# Reshaping a nanobody against RecX

The target was the regulatory protein RecX from a candidate division Zixibacteria bacterium.

Target sequence: MPVITALKRVKYHKDRFNLFVGKKFLCTVPDYLVEKLQLKEGVDVPPKIVEEIELESNYFRASETAYRLLTMRPHSQLELRMKMQKRGFPNEVINPVIKKCMENGYLDDREFAEAYVKSRLLSKPRGSRMLMSELRNKGVDREIAGEVISEAMRETSEEELAFNLLQKNRNRLLKQKSVDLKLKIRNFLGYRGFGYDAIRRATDDFLKTIDNEEYNFDEEL

Starting nanobody, numbered sequentially along the chain: QVQLQESGGGLVQAGGSLRLSCTTSGLTSSSAAYSWFRQAPGEEREFVGAIRSYNGRTDYADSVKGRFTISRDNAKNTFYLQMNSLKTEDTAVYYCAALKNGLIPFAEYYAYWGQGTQVTVSS

Structure prediction before any mutation:
Amino acid sequence: MPVITALKRVKYHKDRFNLFVGKKFLCTVPDYLVEKLQLKEGVDVPPKIVEEIELESNYFRASETAYRLLTMRPHSQLELRMKMQKRGFPNEVINPVIKKCMENGYLDDREFAEAYVKSRLLSKPRGSRMLMSELRNKGVDREIAGEVISEAMRETSEEELAFNLLQKNRNRLLKQKSVDLKLKIRNFLGYRGFGYDAIRRATDDFLKTIDNEEYNFDEEL
Amino acid sequence: QVQLQESGGGLVQAGGSLRLSCTTSGLTSSSAAYSWFRQAPGEEREFVGAIRSYNGRTDYADSVKGRFTISRDNAKNTFYLQMNSLKTEDTAVYYCAALKNGLIPFAEYYAYWGQGTQVTVSS
Repeated sequence: MPVITALKRVKYHKDRFNLFVGKKFLCTVPDYLVEKLQLKEGVDVPPKIVEEIELESNYFRASETAYRLLTMRPHSQLELRMKMQKRGFPNEVINPVIKKCMENGYLDDREFAEAYVKSRLLSKPRGSRMLMSELRNKGVDREIAGEVISEAMRETSEEELAFNLLQKNRNRLLKQKSVDLKLKIRNFLGYRGFGYDAIRRATDDFLKTIDNEEYNFDEEL
Repeated sequence: QVQLQESGGGLVQAGGSLRLSCTTSGLTSSSAAYSWFRQAPGEEREFVGAIRSYNGRTDYADSVKGRFTISRDNAKNTFYLQMNSLKTEDTAVYYCAALKNGLIPFAEYYAYWGQGTQVTVSS
């Protein structure tokens, strides 16, 4: 017969207890559950009540896990779900936690996408096609991802990003003059996910910097 | 290094108004949330309200809805708590706090805190 043998307040967390049933640790329970179910030493807990306690304890733990992850940085819904699944939480617990986080504004795929794109363009510049693929892998809806990428590129266009990247890699790109330079540049930018129009325009502008440099050498004569 | 500094506390009569300010520095996240908490003597810190940096979305505790308003001045790196129709139970030390992300109303998740400013509402 399952009976509560101890209810011990958790060290450093005064809003919860460690619950012992049959002299074995069962789970950690929040104060509100102790009050709701009138839990105390010596109380019998039928198997159905044990199930309710375990489910509520899992929901409480899952909520805390989600809040800790979300306070560190934005997450997409998919990323948060996967992290919680990896930690062993069942979908019956994850689903309502995610729903509540969305309803309260703690979890928003657009906000995630905005932060992600901004961070990537600052640290590892890449084109719109790669950004789209990465956001899609994080579960962001295609329309939302497209809007976020387009907005992020209003201040620095995709062409400007591509051109700046070519200039930073100028010496590497020009090292073997016997190679088709246009093709080399196209492959370099294409691998990094730049769109066709951005590649074309950035290549043309970059080549002008080379032609002008060679022409200027000749004029010194 | 993140720093928060409150100002504007003081003594005010019930029914009156007071405006608190929190100047922020060193927090670079565009998804940051800025919050006010308060602590009455012998009580735990209580969520008052918050504002999300990038979109201005606000959230308030039920006890202050309709009386308190949070706003932000991005140019001054300052956010405000406008307190109207003050009651004696609003007497507390008011703290500003910040998160790198989110509008989570639970004090234990906040890493960045001001030193607090006393608000006293007399009858």

All structures and binding outcomes here were predicted by computation, and none was measured.

## 1. Position 101

The variant with N to S at position 101, in CDR3, showed far better predicted binding than the starting design. N101 had hydrogen-bonded to the backbone of target L70 and rested against target R73 and P74. Serine kept the bond and the R73 contact while trading P74 for T71, so a shorter polar side chain may fit this spot more comfortably. This variant became the reference, the design to build on and compare against.

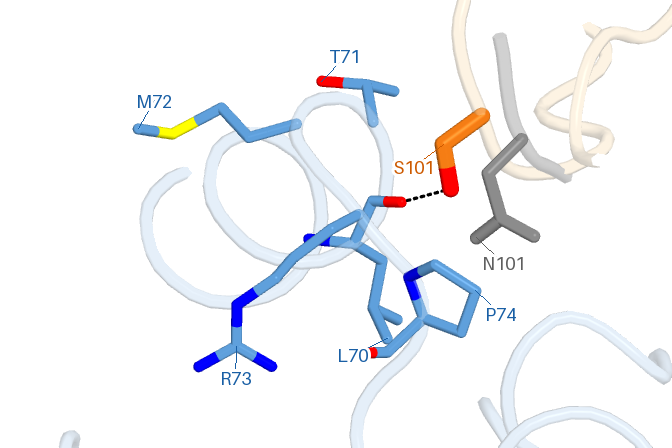
N (gray) to S (orange) at position 101, with target L70, T71, R73 and P74 in blue. In every panel, a dashed line is a polar contact in that particular model; the text goes by what most predictions agree on, which may be fewer bonds.

## 2. Positions 100 and 103

With K to L at position 100 and L to Y at position 103, the complex was predicted to be less stable. Both lie in CDR3. Residue 100 only grazed target T71 either way, while Y103 made fuller contact with target Y106, and binder Y54 gained a hydrogen bond to target E111. These contacts did not explain the decline, and neither replacement was kept.

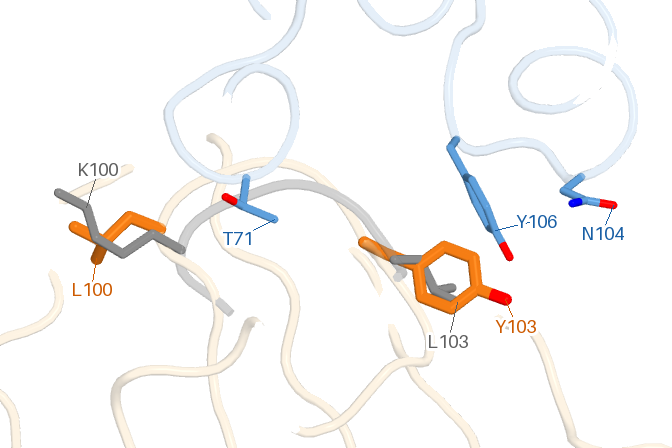
K to L at position 100 and L to Y at position 103, with target T71, N104 and Y106.

## 3. Position 104

The variant with I to L at position 104 behaved in the predictions as a severely compromised binder. In CDR3, I104 had nestled against target Y67, T71 and Y106, but with leucine the nanobody could not be placed reliably. The two side chains differ only in branching, which suggested that shape mattered here. The reference stood.

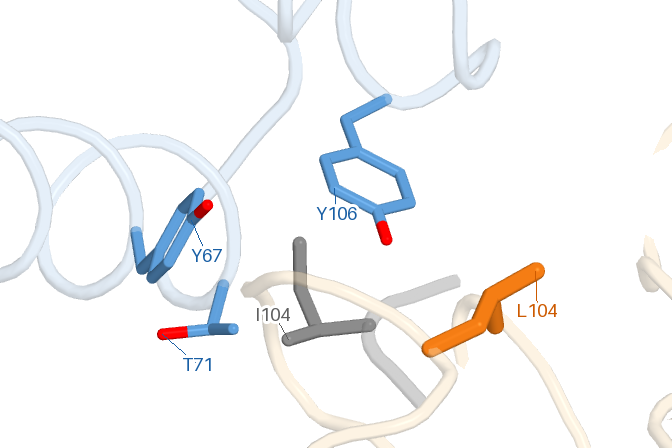
I to L at position 104, overlaid on the reference pose, with target Y67, T71 and Y106.

## 4. Position 103

Binding was modelled for L to Y at position 103 alone, which made little difference. Tyrosine lay against target Y106, which leucine had only brushed, but the extra contact brought no clear benefit and was not kept. This pointed to the replacement at position 100, alone or in combination, as the likely problem in variant 2.

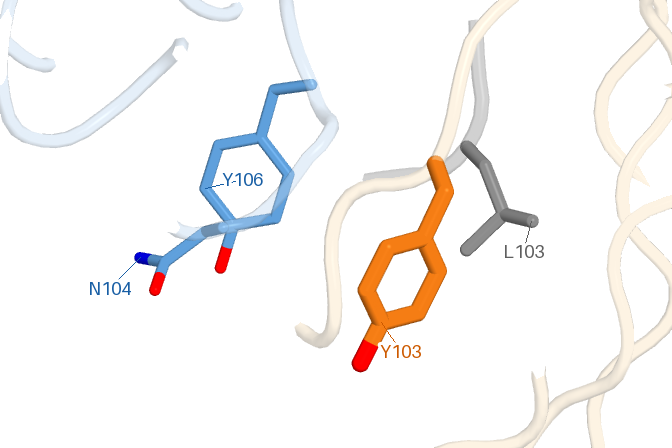
L to Y at position 103, with target N104 and Y106.

## 5. Positions 103 and 109

The variant with L to Q at position 103 and Y to F at position 109 showed far poorer predicted binding. L103 had hardly engaged the target, whereas Y109, also in CDR3, had leaned on target Y67, R68 and T71. No convincing binding arrangement emerged, and this variant could not separate the two replacements. Both were dropped.

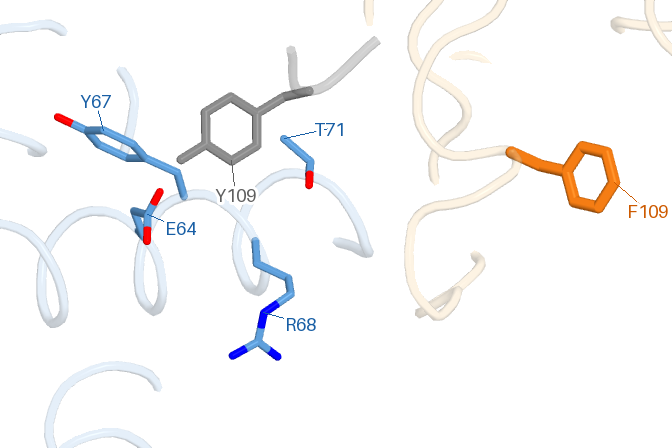
Y to F at position 109, overlaid on the reference pose, with target E64, Y67, R68 and T71.

## 6. Positions 31 and 104

Once the binder acquired S to P at position 31 and I to L at position 104, the complex was expected to be much less stable. S31 in CDR1 had touched target P74, and I104 target Y67, T71 and Y106, but the new placement was uncertain. Leucine alone had already done comparable damage, so the effect of proline remained unknown. The reference was unchanged.

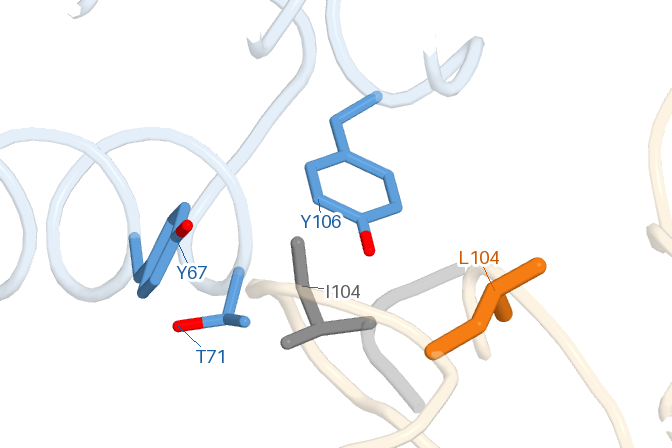
I to L at position 104, overlaid on the reference pose, with target Y67, T71 and Y106.

## 7. Positions 54 and 99

The variant with Y to F at position 54 and L to Y at position 99 was modelled as a much weaker binder. Y54 in CDR2 had lain along target E111 and E114, and L99 in CDR3 against target T71. Losing a hydroxyl at one site or adding bulk at the other could have been responsible, but there was no dependable structure to consult. Neither was kept.

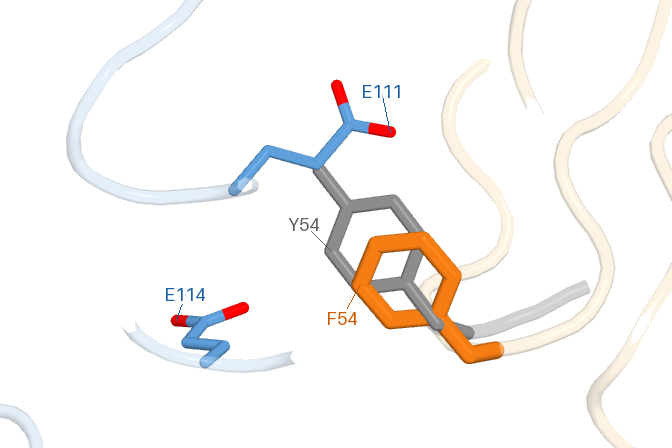
Y to F at position 54, overlaid on the reference pose, with target E111 and E114.

## 8. Position 99

Evaluated by itself, L to S at position 99 hurt predicted binding. Serine scarcely reached target T71, where leucine had packed. CDR2 gained hydrogen bonds to target K118 and E111, but these apparently did not make up for the lost nonpolar contact. L99 stayed.

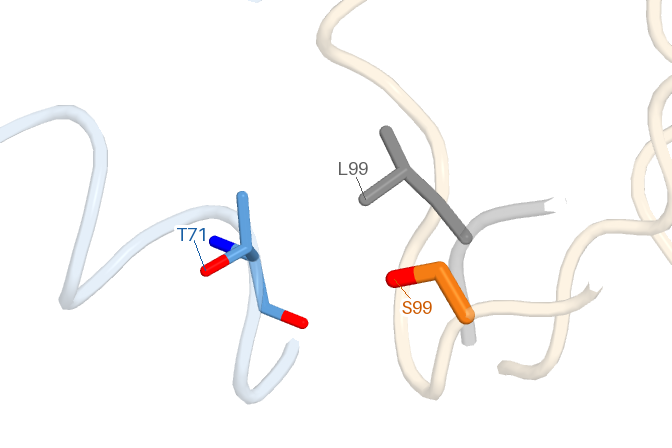
L to S at position 99, with target T71.

## 9. Position 54

The variant with Y to L at position 54 showed better predicted binding. Leucine kept the contacts with target E111 and E114 and added A115 on the same helix. Nearby, binder N55 hydrogen-bonded to E111, while binder R57 formed a salt bridge with it and a hydrogen bond to the backbone of target G105. Binder Y109 lost touch with target T71.

The smaller side chain may have let CDR2 settle around E111. This became the reference.

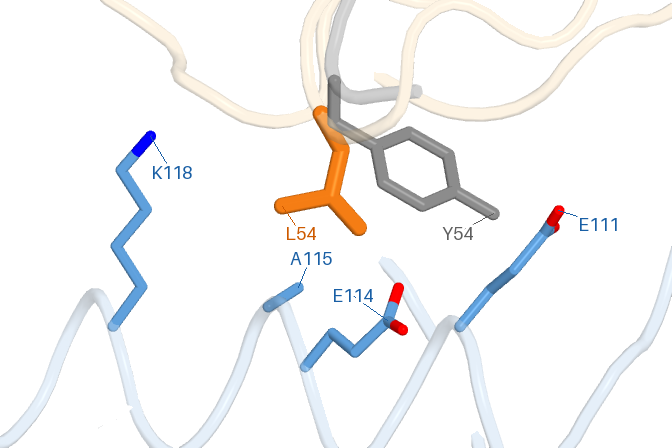
Y to L at position 54, with target E111, E114, A115 and K118.

## 10. Position 104

With I to L at position 104 added to the new reference, the complex was predicted to be far less stable. Isoleucine had contacted target T71 and Y106, and leucine again left the binding geometry unresolved. The change in CDR2 had not made this replacement tolerable, and it was discarded.

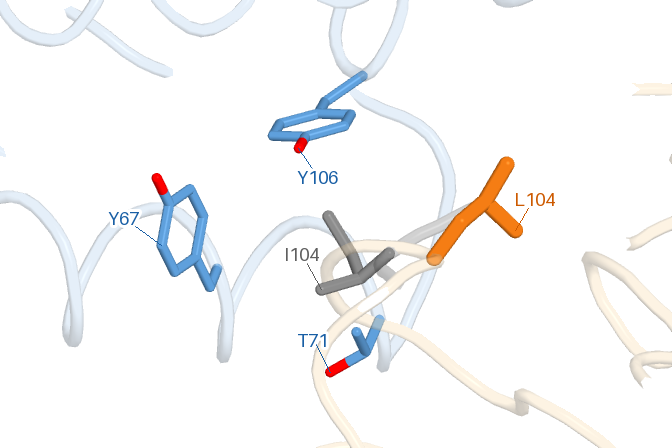
I to L at position 104, overlaid on the reference pose, with target Y67, T71 and Y106.

## 11. Position 52

The variant with R to Y at position 52, in CDR2, behaved computationally as a badly impaired binder. R52 had formed a salt bridge with target E111, which neutral tyrosine cannot do. That loss plausibly explained why no trustworthy complex emerged. Arginine stayed.

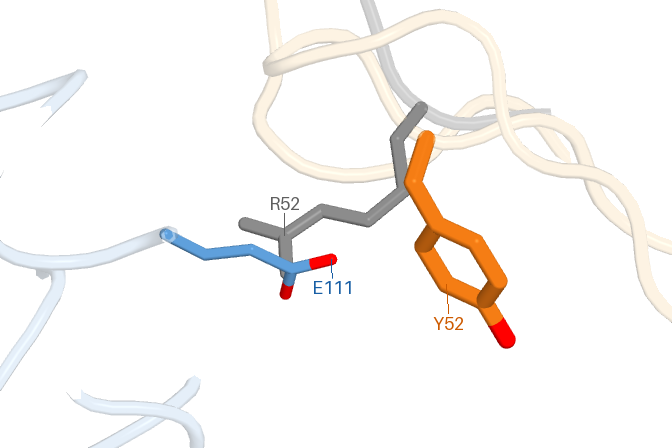
R to Y at position 52, overlaid on the reference pose, with target E111.

## 12. Position 109

Binding was computed for Y to F at position 109 alone, which hurt it greatly. Y109 had rested on target Y67 and R68, and without its hydroxyl the nanobody had no well-defined placement. Those packing contacts did not reveal why the hydroxyl mattered, but its removal could also account for variant 5. Tyrosine was retained.

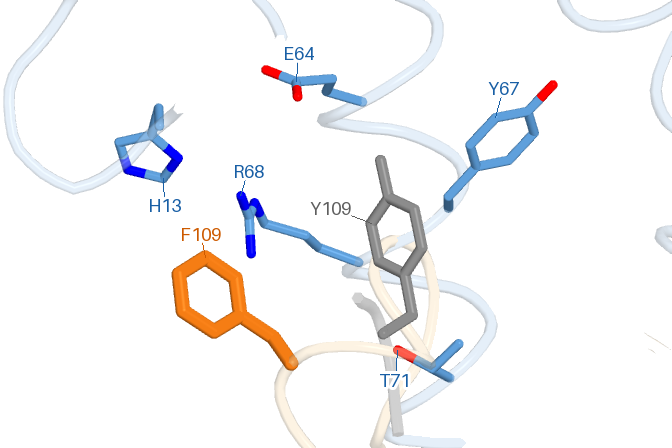
Y to F at position 109, overlaid on the reference pose, with target H13, E64, Y67 and R68.

## 13. Positions 103 and 104

The variant with L to Y at position 103 and I to L at position 104 showed better predicted binding. Y103 settled against target Y106, and L104 reached target Y67 as well as T71 and Y106. Binder F106 also gained contact with target Y106, although hydrogen bonds from binder R57 and S101 to the backbone of target G105 and T71 were lost.

Alone, Y103 had been neutral in an earlier reference and L104 very harmful in this one. Perhaps tyrosine braced the loop in a position that suited leucine. The pair was carried into the reference.

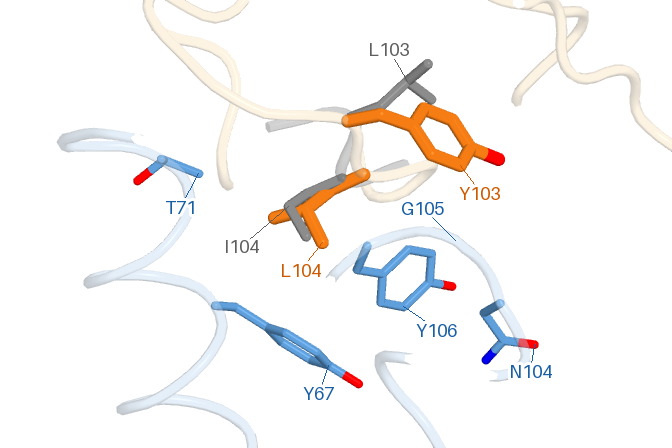
L to Y at position 103 and I to L at position 104, with target Y67, T71 and Y106.

## 14. Position 52

Given R to Q at position 52, the complex was expected to be much less stable. R52 had packed against target E111, paired with its charge and hydrogen-bonded to the backbone of target G105. Glutamine held no consistent contact, the nanobody shifted, and binder F106 left target Y106. As with tyrosine, the missing positive charge was a likely cause. The replacement was rejected.

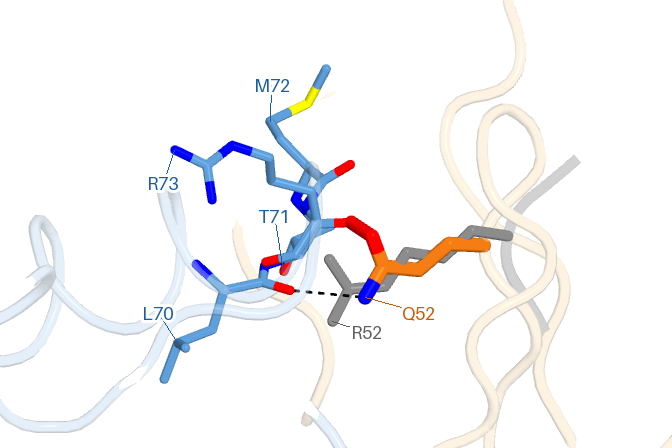
R to Q at position 52, with the reference overlaid on the new pose beside target L70, T71, M72 and R73.

## What RecX wants from a binder

The best design, predicted to bind far better than the start, combined Y to L at position 54, N to S at position 101, L to Y at position 103 and I to L at position 104.

Final sequence: QVQLQESGGGLVQAGGSLRLSCTTSGLTSSSAAYSWFRQAPGEEREFVGAIRSLNGRTDYADSVKGRFTISRDNAKNTFYLQMNSLKTEDTAVYYCAALKSGYLPFAEYYAYWGQGTQVTVSS

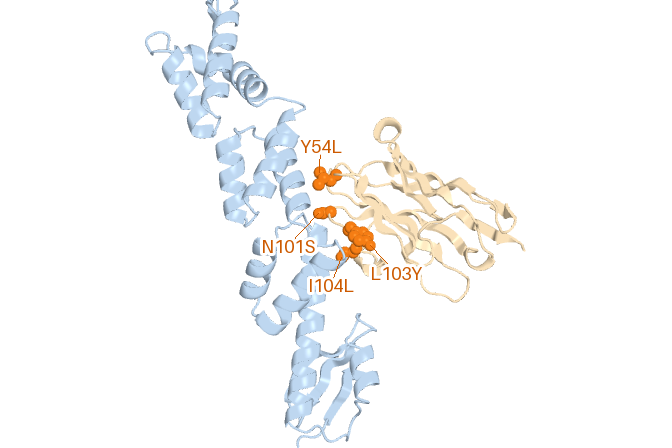
The final complex, with RecX pale blue, the nanobody pale orange and the changed side chains as orange spheres.

In CDR2, the predictions favored positively charged R52 facing target E111, supported by N55 and R57, with leucine rather than tyrosine at position 54 against the helix. In CDR3, they favored small, polar S101 at the backbone of target L70, nonpolar L99 on target T71, and Y109 on target Y67 and R68. Binder Y103 and L104 worked as a pair, joining P105 and F106 around the target's Y67 and Y106.

The predictions argued against neutral residues at position 52, serine at 99, phenylalanine at 109, leucine at 104 without tyrosine at 103 and, less certainly, leucine at 100.